Student: How does an antibody grip a surface where aromatic and aliphatic side chains mingle with acids and bases? Covering the greasy parts risks cutting a charge off from water. That is the problem posed by this site, spread over the helices, strands and loops of a NIPSNAP family protein from Micrococcales.

The target sequence, possibly a single domain, is: MTFELRTYRSTPGRIDSLLARFRDHTDAIFATHGMVSLGYWVSDSDADTLIYVLRHDGDPALNWAAFQADPAWQAAKATSIEGGEIVADIQSIMMSPTDFSRAM

The starting antibody Fv is: VH: EVKLVESGGGLVKPGGSLKLSCAASGFTFSNYSMSWVRQSPEKRLEWVAEVSSSDSLKYYPDTVTGRFTISRDNAKNILYLEMSSLRSEDTAMYYCTRVFENYFFPFLFEYWGQGTLVTVSA VL: DILLTQSPASLSASVGETVTITCRASENIDFFLAWYQQKQGKSPQLLVYNAFVRYEGVPSRFSGSGSDTQFSLKINTLQPEDFGTYYCQHVYKRPATFGGGTKLEIK

In silico complex, binder last:
Amino acid sequence: MTFELRTYRSTPGRIDSLLARFRDHTDAIFATHGMVSLGYWVSDSDADTLIYVLRHDGDPALNWAAFQADPAWQAAKATSIEGGEIVADIQSIMMSPTDFSRAM
Amino acid sequence: EVKLVESGGGLVKPGGSLKLSCAASGFTFSNYSMSWVRQSPEKRLEWVAEVSSSDSLKYYPDTVTGRFTISRDNAKNILYLEMSSLRSEDTAMYYCTRVFENYFFPFLFEYWGQGTLVTVSA
Amino acid sequence: DILLTQSPASLSASVGETVTITCRASENIDFFLAWYQQKQGKSPQLLVYNAFVRYEGVPSRFSGSGSDTQFSLKINTLQPEDFGTYYCQHVYKRPATFGGGTKLEIK
């Protein structure tokens, strides 16, 4: 199992649109590609920053390629940006668990 | 079929200006981020500008910041690159590209036009 | 900026041979690497992304591998259309940078 920390900066004022895409579409689609979310948070110091952690069941490179090719994801993304971009930046950090983490 | 056709290249003196255009067809232009990538005479590739699908977010490397401006006209399906304060090291083939995976920043360049040549020479 | 160092800079091979081209990153970029092919007189074309995932329509004789700082592109059983220049590129952070290229020539 591999874990991934994702940090998204929404375009200014569009954080609610970004959260809606995750709530209504992205999270469920992740699950169909071996990508299990462990939590979603908005930064207290920057309301336009969304942070989440994924557990990858399988190879993250293959999981992301399959996710990006999914017509359900492509449709959700296209709809979400009809009023303009909602994501300005993304950072990804691949992580290995330690032996003292609670069960994930 | 996705098509990207660049134009506006030419010979210009150092310190000069030039505006490149890229006509896009075969896809919904306003759904995609777009970029310019250049190739030097020594065949080195360099990303030089990116614009978001709505023209609201623009990114540049330090080599061109303050001198190049990317923009787009979604009604006409045209991508632009305005270049000013041109230097001999800006001599290159300039490619219009469509971004493939916009959940990664910086991006993959999925479709490339044929390029337009810019020569900066005294 | 992340520096990508490709080797060899040029390579001669015959049709039917298998070749490997390498790309080394100056820092850990996980799997965020792509490969492009540029044939003489043409623009670059995407071959491989996420280190080893073939882009749509790319023949199975092309295979990418590696992670972190060391990456390779392998071309099995070279065909006449495979000669040209190959570039690696990272998509780990801005600015996206390219390797210097590997020119693959017919022997």

Tutor: All the structures and binding outcomes here are computed, not measured. Numbering runs sequentially along each chain. H: and L: mark the binder's heavy and light chains, and unprefixed residues belong to the target. Each candidate is built on the incumbent, the best design so far, and compared with it.

Student: Take H:p.Asn102Arg with L:p.Asp30Glu. H:Asn102, in CDR-H3, hydrogen-bonds to Lys77, and L:Asp30, in CDR-L1, rests against Met94. Is the pair harmful or helpful?

Tutor: Harmful, the prediction suggests, and the candidate has no reliable placement on the target. Arginine might be repelled by Lys77, but either mutation could be responsible.

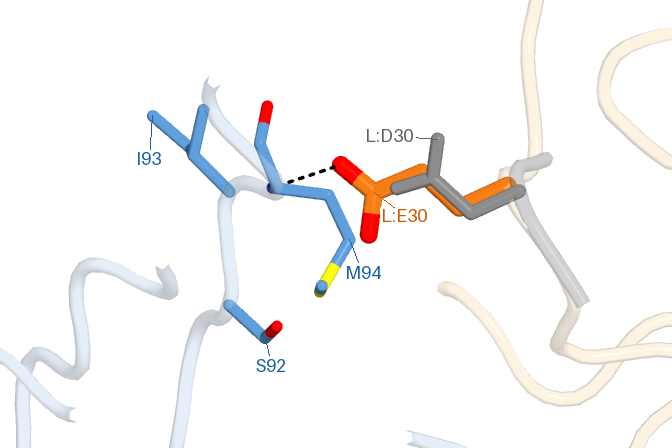
L:p.Asp30Glu beside Ser92, Ile93 and Met94, with the old side chain gray, the new one orange and the target's residues blue. Each close-up shows one of several predicted models, with close polar atoms joined by dashes; the text counts only contacts that most of the models share.

Student: H:Ser52, in CDR-H2, lies against Glu85 and hydrogen-bonds to it, while H:Phe100, in CDR-H3, grazes Gln68. How do H:p.Ser52Tyr and H:p.Phe100His change binding?

Tutor: They erode predicted binding severely, leaving the binder's position uncertain. Tyrosine may be too bulky for the cluster of serines around Glu85, though the histidine's share is unknown.

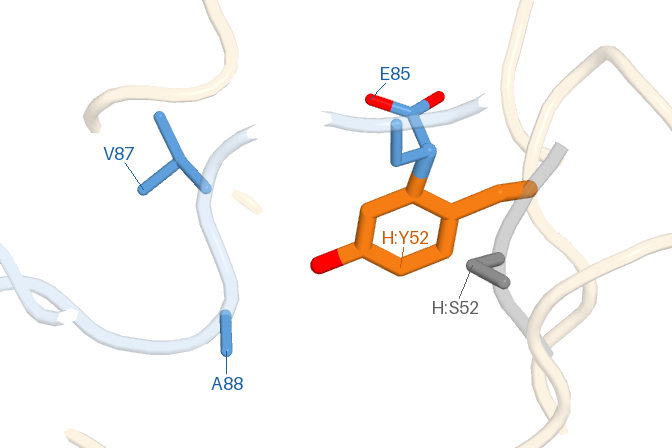
H:p.Ser52Tyr with Glu85, Val87 and Ala88.

Student: Imagine only L:p.Arg94Gly, at a CDR-L3 residue that forms a salt bridge with Asp89. How would affinity compare?

Tutor: Predicted affinity is far lower, and no trustworthy complex emerges. Glycine has neither the reach nor the charge to pair with Asp89, so that bridge is probably an anchor. The loop may also become floppier.

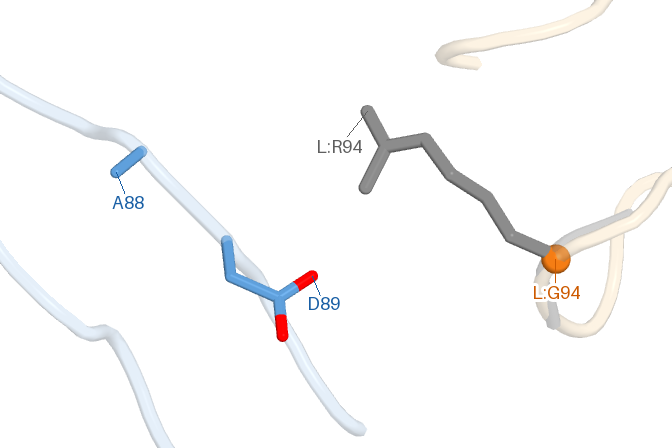
L:p.Arg94Gly, laid onto the incumbent's pose, near Ala88 and Asp89.

Student: In CDR-H3, H:Tyr103 leans on Trp64 and H:Phe104 just brushes Arg6. What would you expect from H:p.Tyr103Glu with H:p.Phe104Gly?

Tutor: Expect stronger binding, probably; this becomes the incumbent. H:Glu103 forms a salt bridge with Arg21, a hydrogen bond to Tyr8 and a backbone hydrogen bond with Arg6, while nestling among Tyr8, Trp64, Phe67 and Trp73. That aromatic pocket seems to suit a carbon stem with an acidic tip, since polar partners await the charge. H:Gly104 only skims Arg6 and Trp64 but may let the loop settle in. Their contributions cannot be separated.

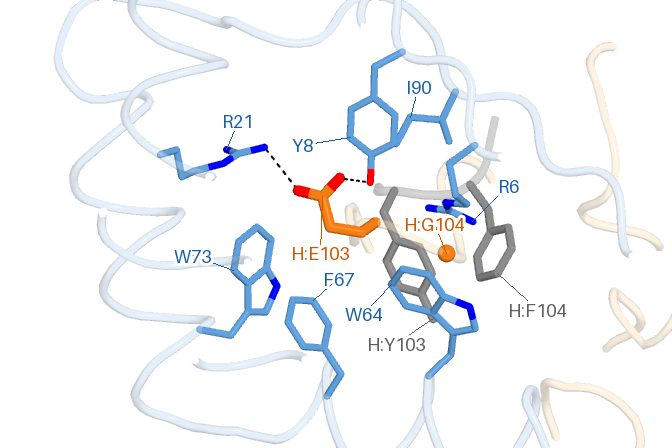
H:p.Tyr103Glu and H:p.Phe104Gly among Arg6, Tyr8, Arg21, Trp64, Phe67 and Trp73.

Student: H:Ser52 now simply rests on Glu85, and L:Phe32, in CDR-L1, on Ser92. True or false: with H:p.Ser52Gly and L:p.Phe32Tyr, the binder no longer binds as well as the incumbent.

Tutor: False; it is predicted to bind better, and both mutations carry forward. L:Tyr32 keeps the contact with Ser92 and hydrogen-bonds to Glu4, Arg6 and Ser92, while H:Gly52 hardly reaches Glu85. Elsewhere, H:Glu101 gains contact with Lys77, L:Phe31 meets Trp64, and L:Tyr92 hydrogen-bonds to the Ser92 backbone. A hydroxyl that satisfies polar strand residues is an attractive explanation, but the glycine may contribute too.

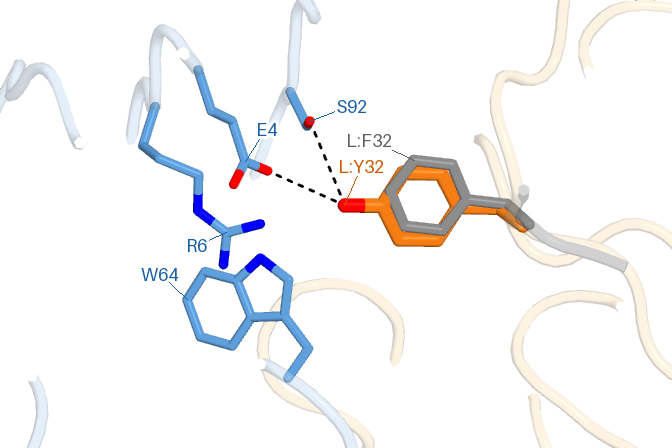
L:p.Phe32Tyr with Glu4, Arg6, Trp64 and Ser92.

Student: H:Glu101, in CDR-H3, lies along Lys77 in a salt bridge, and H:Gly104 faintly contacts Arg6 and Ile90. Would H:p.Glu101Ile with H:p.Gly104Ile be a step backward?

Tutor: Yes, predicted binding worsens. H:Ile101 trades the bridge for a backbone hydrogen bond with Lys77 and contact with Glu85, and H:Ile104 meets Trp64 and Gln68. H:Asn31 and H:Ser53 gain contacts, but H:Leu57 slips from Thr11 and Ala88 toward Pro12, and H:Tyr59 loses its hydrogen bond to the Ala88 backbone. The branched side chains may be levering the heavy chain out of position.

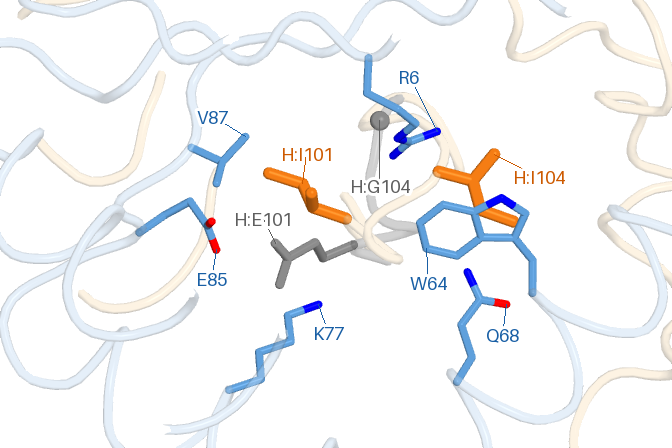
H:p.Glu101Ile and H:p.Gly104Ile, with the old binder laid onto the new pose, near Trp64, Gln68, Lys77 and Glu85.

Student: H:Ser54, in CDR-H2, now only grazes Gly84 and Glu85. Is H:p.Ser54Thr harmful or helpful?

Tutor: Neither, going by the prediction, so the incumbent stays. Threonine skims the same residues, although H:Glu101 loses its close fit against Lys77. The extra methyl group probably has little to press against.

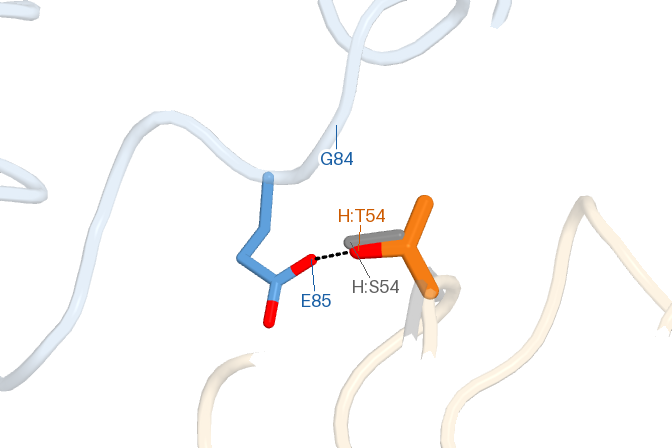
H:p.Ser54Thr beside Gly84 and Glu85.

Student: H:Ser53, in CDR-H2, sits against Glu85, and L:Val53, in CDR-L2, against Ala65. Briefly, what do H:p.Ser53His and L:p.Val53Trp do to binding?

Tutor: They are predicted to weaken it greatly. The histidine contacts Ile81 and Glu85, with a backbone hydrogen bond to the latter, and the tryptophan covers Leu62 and Ala65. However, H:Phe105 leaves Ser92, L:Tyr49 leaves Ala65, and L:Arg94 loses a hydrogen bond to the Ala88 backbone. Larger rings may gain local contact while propping the wider interface apart.

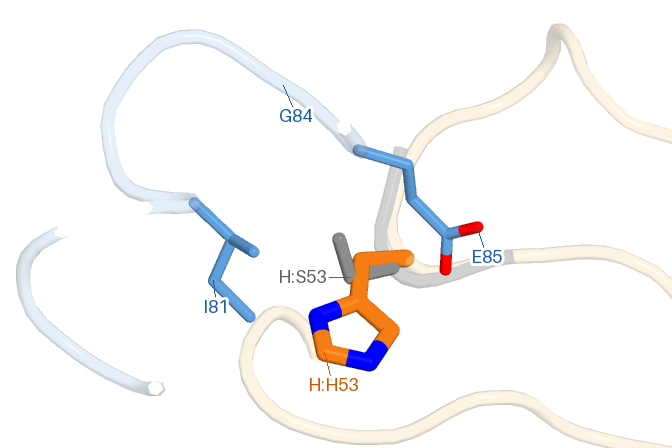
H:p.Ser53His with Ile81, Gly84 and Glu85.

Student: Suppose the only difference is H:p.Glu101Gln, at the residue that salt-bridges to Lys77. How does affinity compare?

Tutor: Predicted affinity is comparable, and the incumbent stands. Glutamine still lies along Lys77 and hydrogen-bonds to it, so the negative charge appears dispensable. Salt bridges that compete with water often add little.

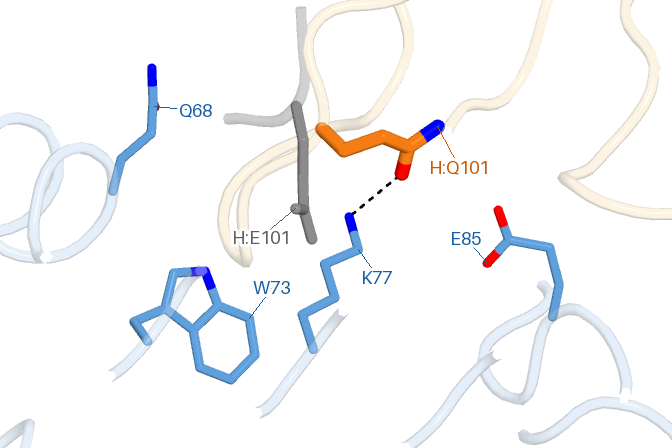
H:p.Glu101Gln near Gln68, Trp73, Lys77 and Glu85.

Student: H:Glu101 therefore keeps its bridge to Lys77, and H:Phe105, also in CDR-H3, contacts Ser92. What should I expect from H:p.Glu101Asp with H:p.Phe105Met?

Tutor: Stronger binding is predicted, giving a new incumbent. Yet H:Asp101 scarcely reaches Lys77, and H:Met105 has no lasting contact with the target. The contacts do not explain this gain, and neither mutation can claim it alone.

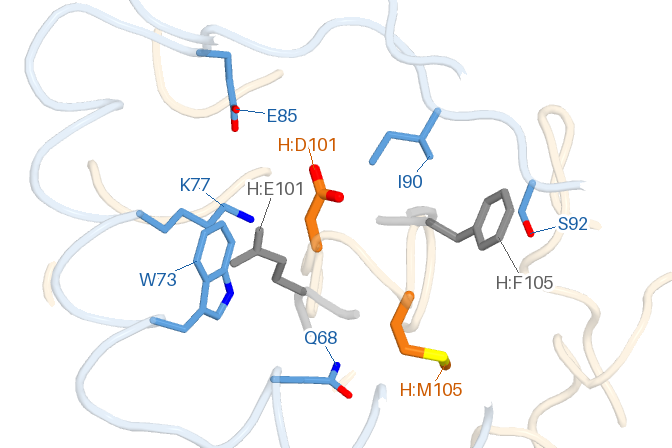
H:p.Glu101Asp and H:p.Phe105Met with Gln68, Lys77, Ile90 and Ser92.

Student: In this incumbent, H:Ser53 rests on Glu85 and hydrogen-bonds to it through both backbone and side chain. True or false: H:p.Ser53Leu leaves the binder holding on less well.

Tutor: True, as modelled. Leucine touches Ile81 and Glu85 and keeps its backbone hydrogen bond, but the serine's bond to the Glu85 backbone is gone. Along with the histidine candidate, this suggests that reaching Ile81 is poor compensation for losing a small polar side chain.

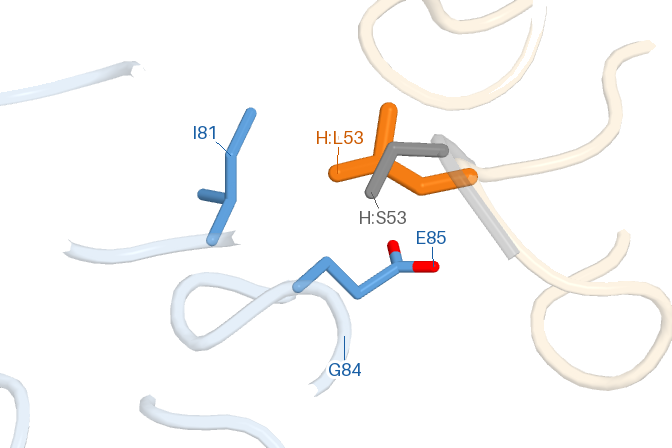
H:p.Ser53Leu beside Ile81, Gly84 and Glu85.

Student: H:Asn102 now leans on Gln68. Would H:p.Asn102Met set the binder back?

Tutor: No, the prediction is more like standing still, so asparagine stays. Methionine keeps Gln68 and adds Trp64. Perhaps the added contact only offsets the cost of ordering a flexible side chain.

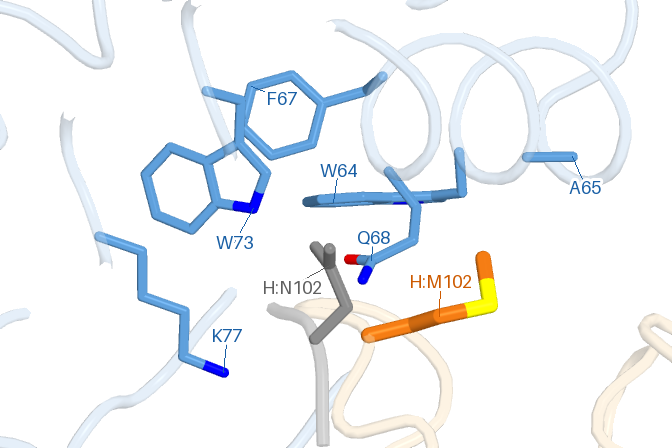
H:p.Asn102Met near Trp64, Phe67, Gln68 and Trp73.

Student: H:Leu57, in CDR-H2, fits against Thr11 and Ala88, while L:Phe31, in CDR-L1, covers Pro60, Ala61 and Trp64. Do H:p.Leu57Thr and L:p.Phe31Lys help or harm?

Tutor: They do serious harm to predicted binding, and the complex cannot be modelled with confidence. Threonine shortens one nonpolar contact and lysine puts a charge against another, so either or both could be the cause.

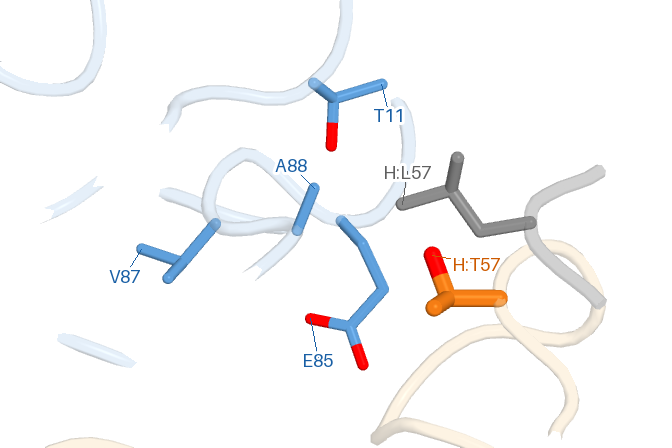
H:p.Leu57Thr with Thr11, Glu85, Val87 and Ala88.

Student: With H:Leu57 still on Thr11 and Ala88, and H:Asn102 on Gln68, how do H:p.Leu57Pro and H:p.Asn102Leu affect binding?

Tutor: They cut predicted binding sharply. Proline contacts Glu85 instead of Thr11 and Ala88, while H:Leu102 stays on Gln68. Since methionine is tolerated at H:102, I suspect the proline, which shortens the side chain and restricts the backbone. Neither is tested alone, though.

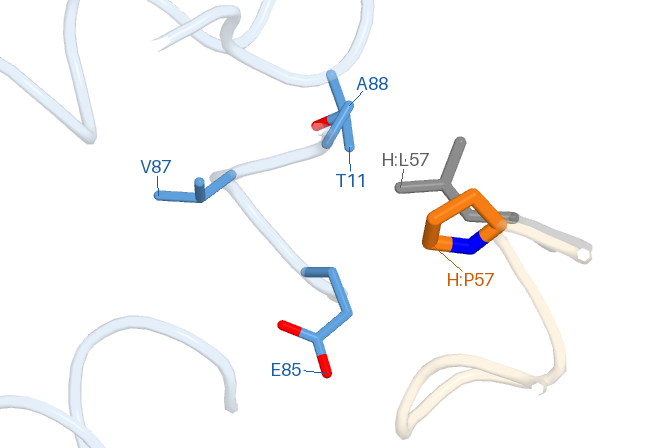
H:p.Leu57Pro with Thr11, Glu85, Val87 and Ala88.

Student: L:Phe52, in CDR-L2, lies over Asp59, Ala61 and Leu62. How would a version differing only by L:p.Phe52Lys compare in affinity?

Tutor: Predicted affinity is higher, and it becomes the incumbent. Lysine gives up Ala61 but forms a salt bridge with Asp59 while staying against Leu62. It probably suits this mixed patch because its carbon chain serves the leucine and its charged tip serves the acid.

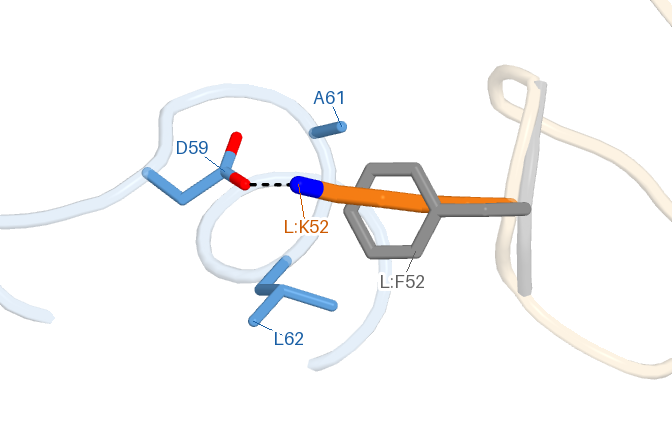
L:p.Phe52Lys with Asp59, Ala61 and Leu62.

Student: Which design is best overall?

Tutor: That one, with a confidently modelled interface and far better predicted binding than the start. It carries H:p.Ser52Gly, H:p.Glu101Asp, H:p.Tyr103Glu, H:p.Phe104Gly, H:p.Phe105Met, L:p.Phe32Tyr and L:p.Phe52Lys.

Its sequence is: VH: EVKLVESGGGLVKPGGSLKLSCAASGFTFSNYSMSWVRQSPEKRLEWVAEVGSSDSLKYYPDTVTGRFTISRDNAKNILYLEMSSLRSEDTAMYYCTRVFDNEGMPFLFEYWGQGTLVTVSA VL: DILLTQSPASLSASVGETVTITCRASENIDFYLAWYQQKQGKSPQLLVYNAKVRYEGVPSRFSGSGSDTQFSLKINTLQPEDFGTYYCQHVYKRPATFGGGTKLEIK

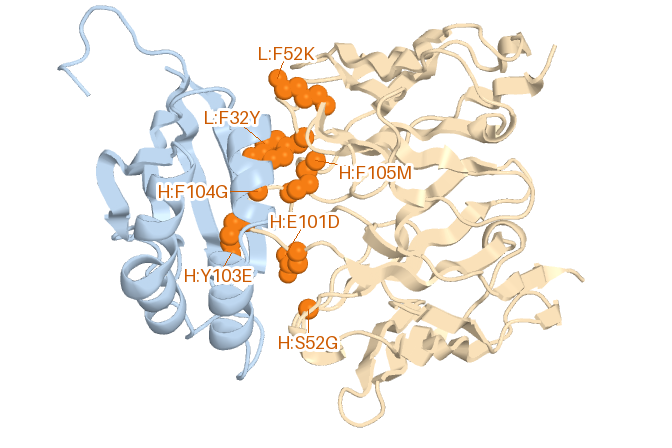
The whole final complex, with the target pale blue, the binder pale orange and side chains that differ from the start as orange spheres.

Student: So what does this target want from a binder?

Tutor: The predictions favor side chains that match both the nonpolar and polar parts of a patch: glutamate at H:103 for the aromatic pocket and Arg21, tyrosine at L:32 for Glu4, Arg6 and Ser92, and lysine at L:52 for Asp59 and Leu62. They also favor keeping arginine at L:94 opposite Asp89 and a small polar residue at H:53 beside Glu85. Of these, only L:52, L:94 and H:53 are supported by single mutations.

The paired candidates suggest keeping nonpolar cover from H:Leu57 and L:Phe31, along with the H:Tyr59 hydrogen bond to Ala88. H:54, H:101 and H:102 tolerate some substitutions. The predictions argue against removing the charge partner of Asp89, shortening H:Leu57, or adding bulk at H:52, H:53, H:104 or L:53, since new local contacts can come at the expense of the overall fit.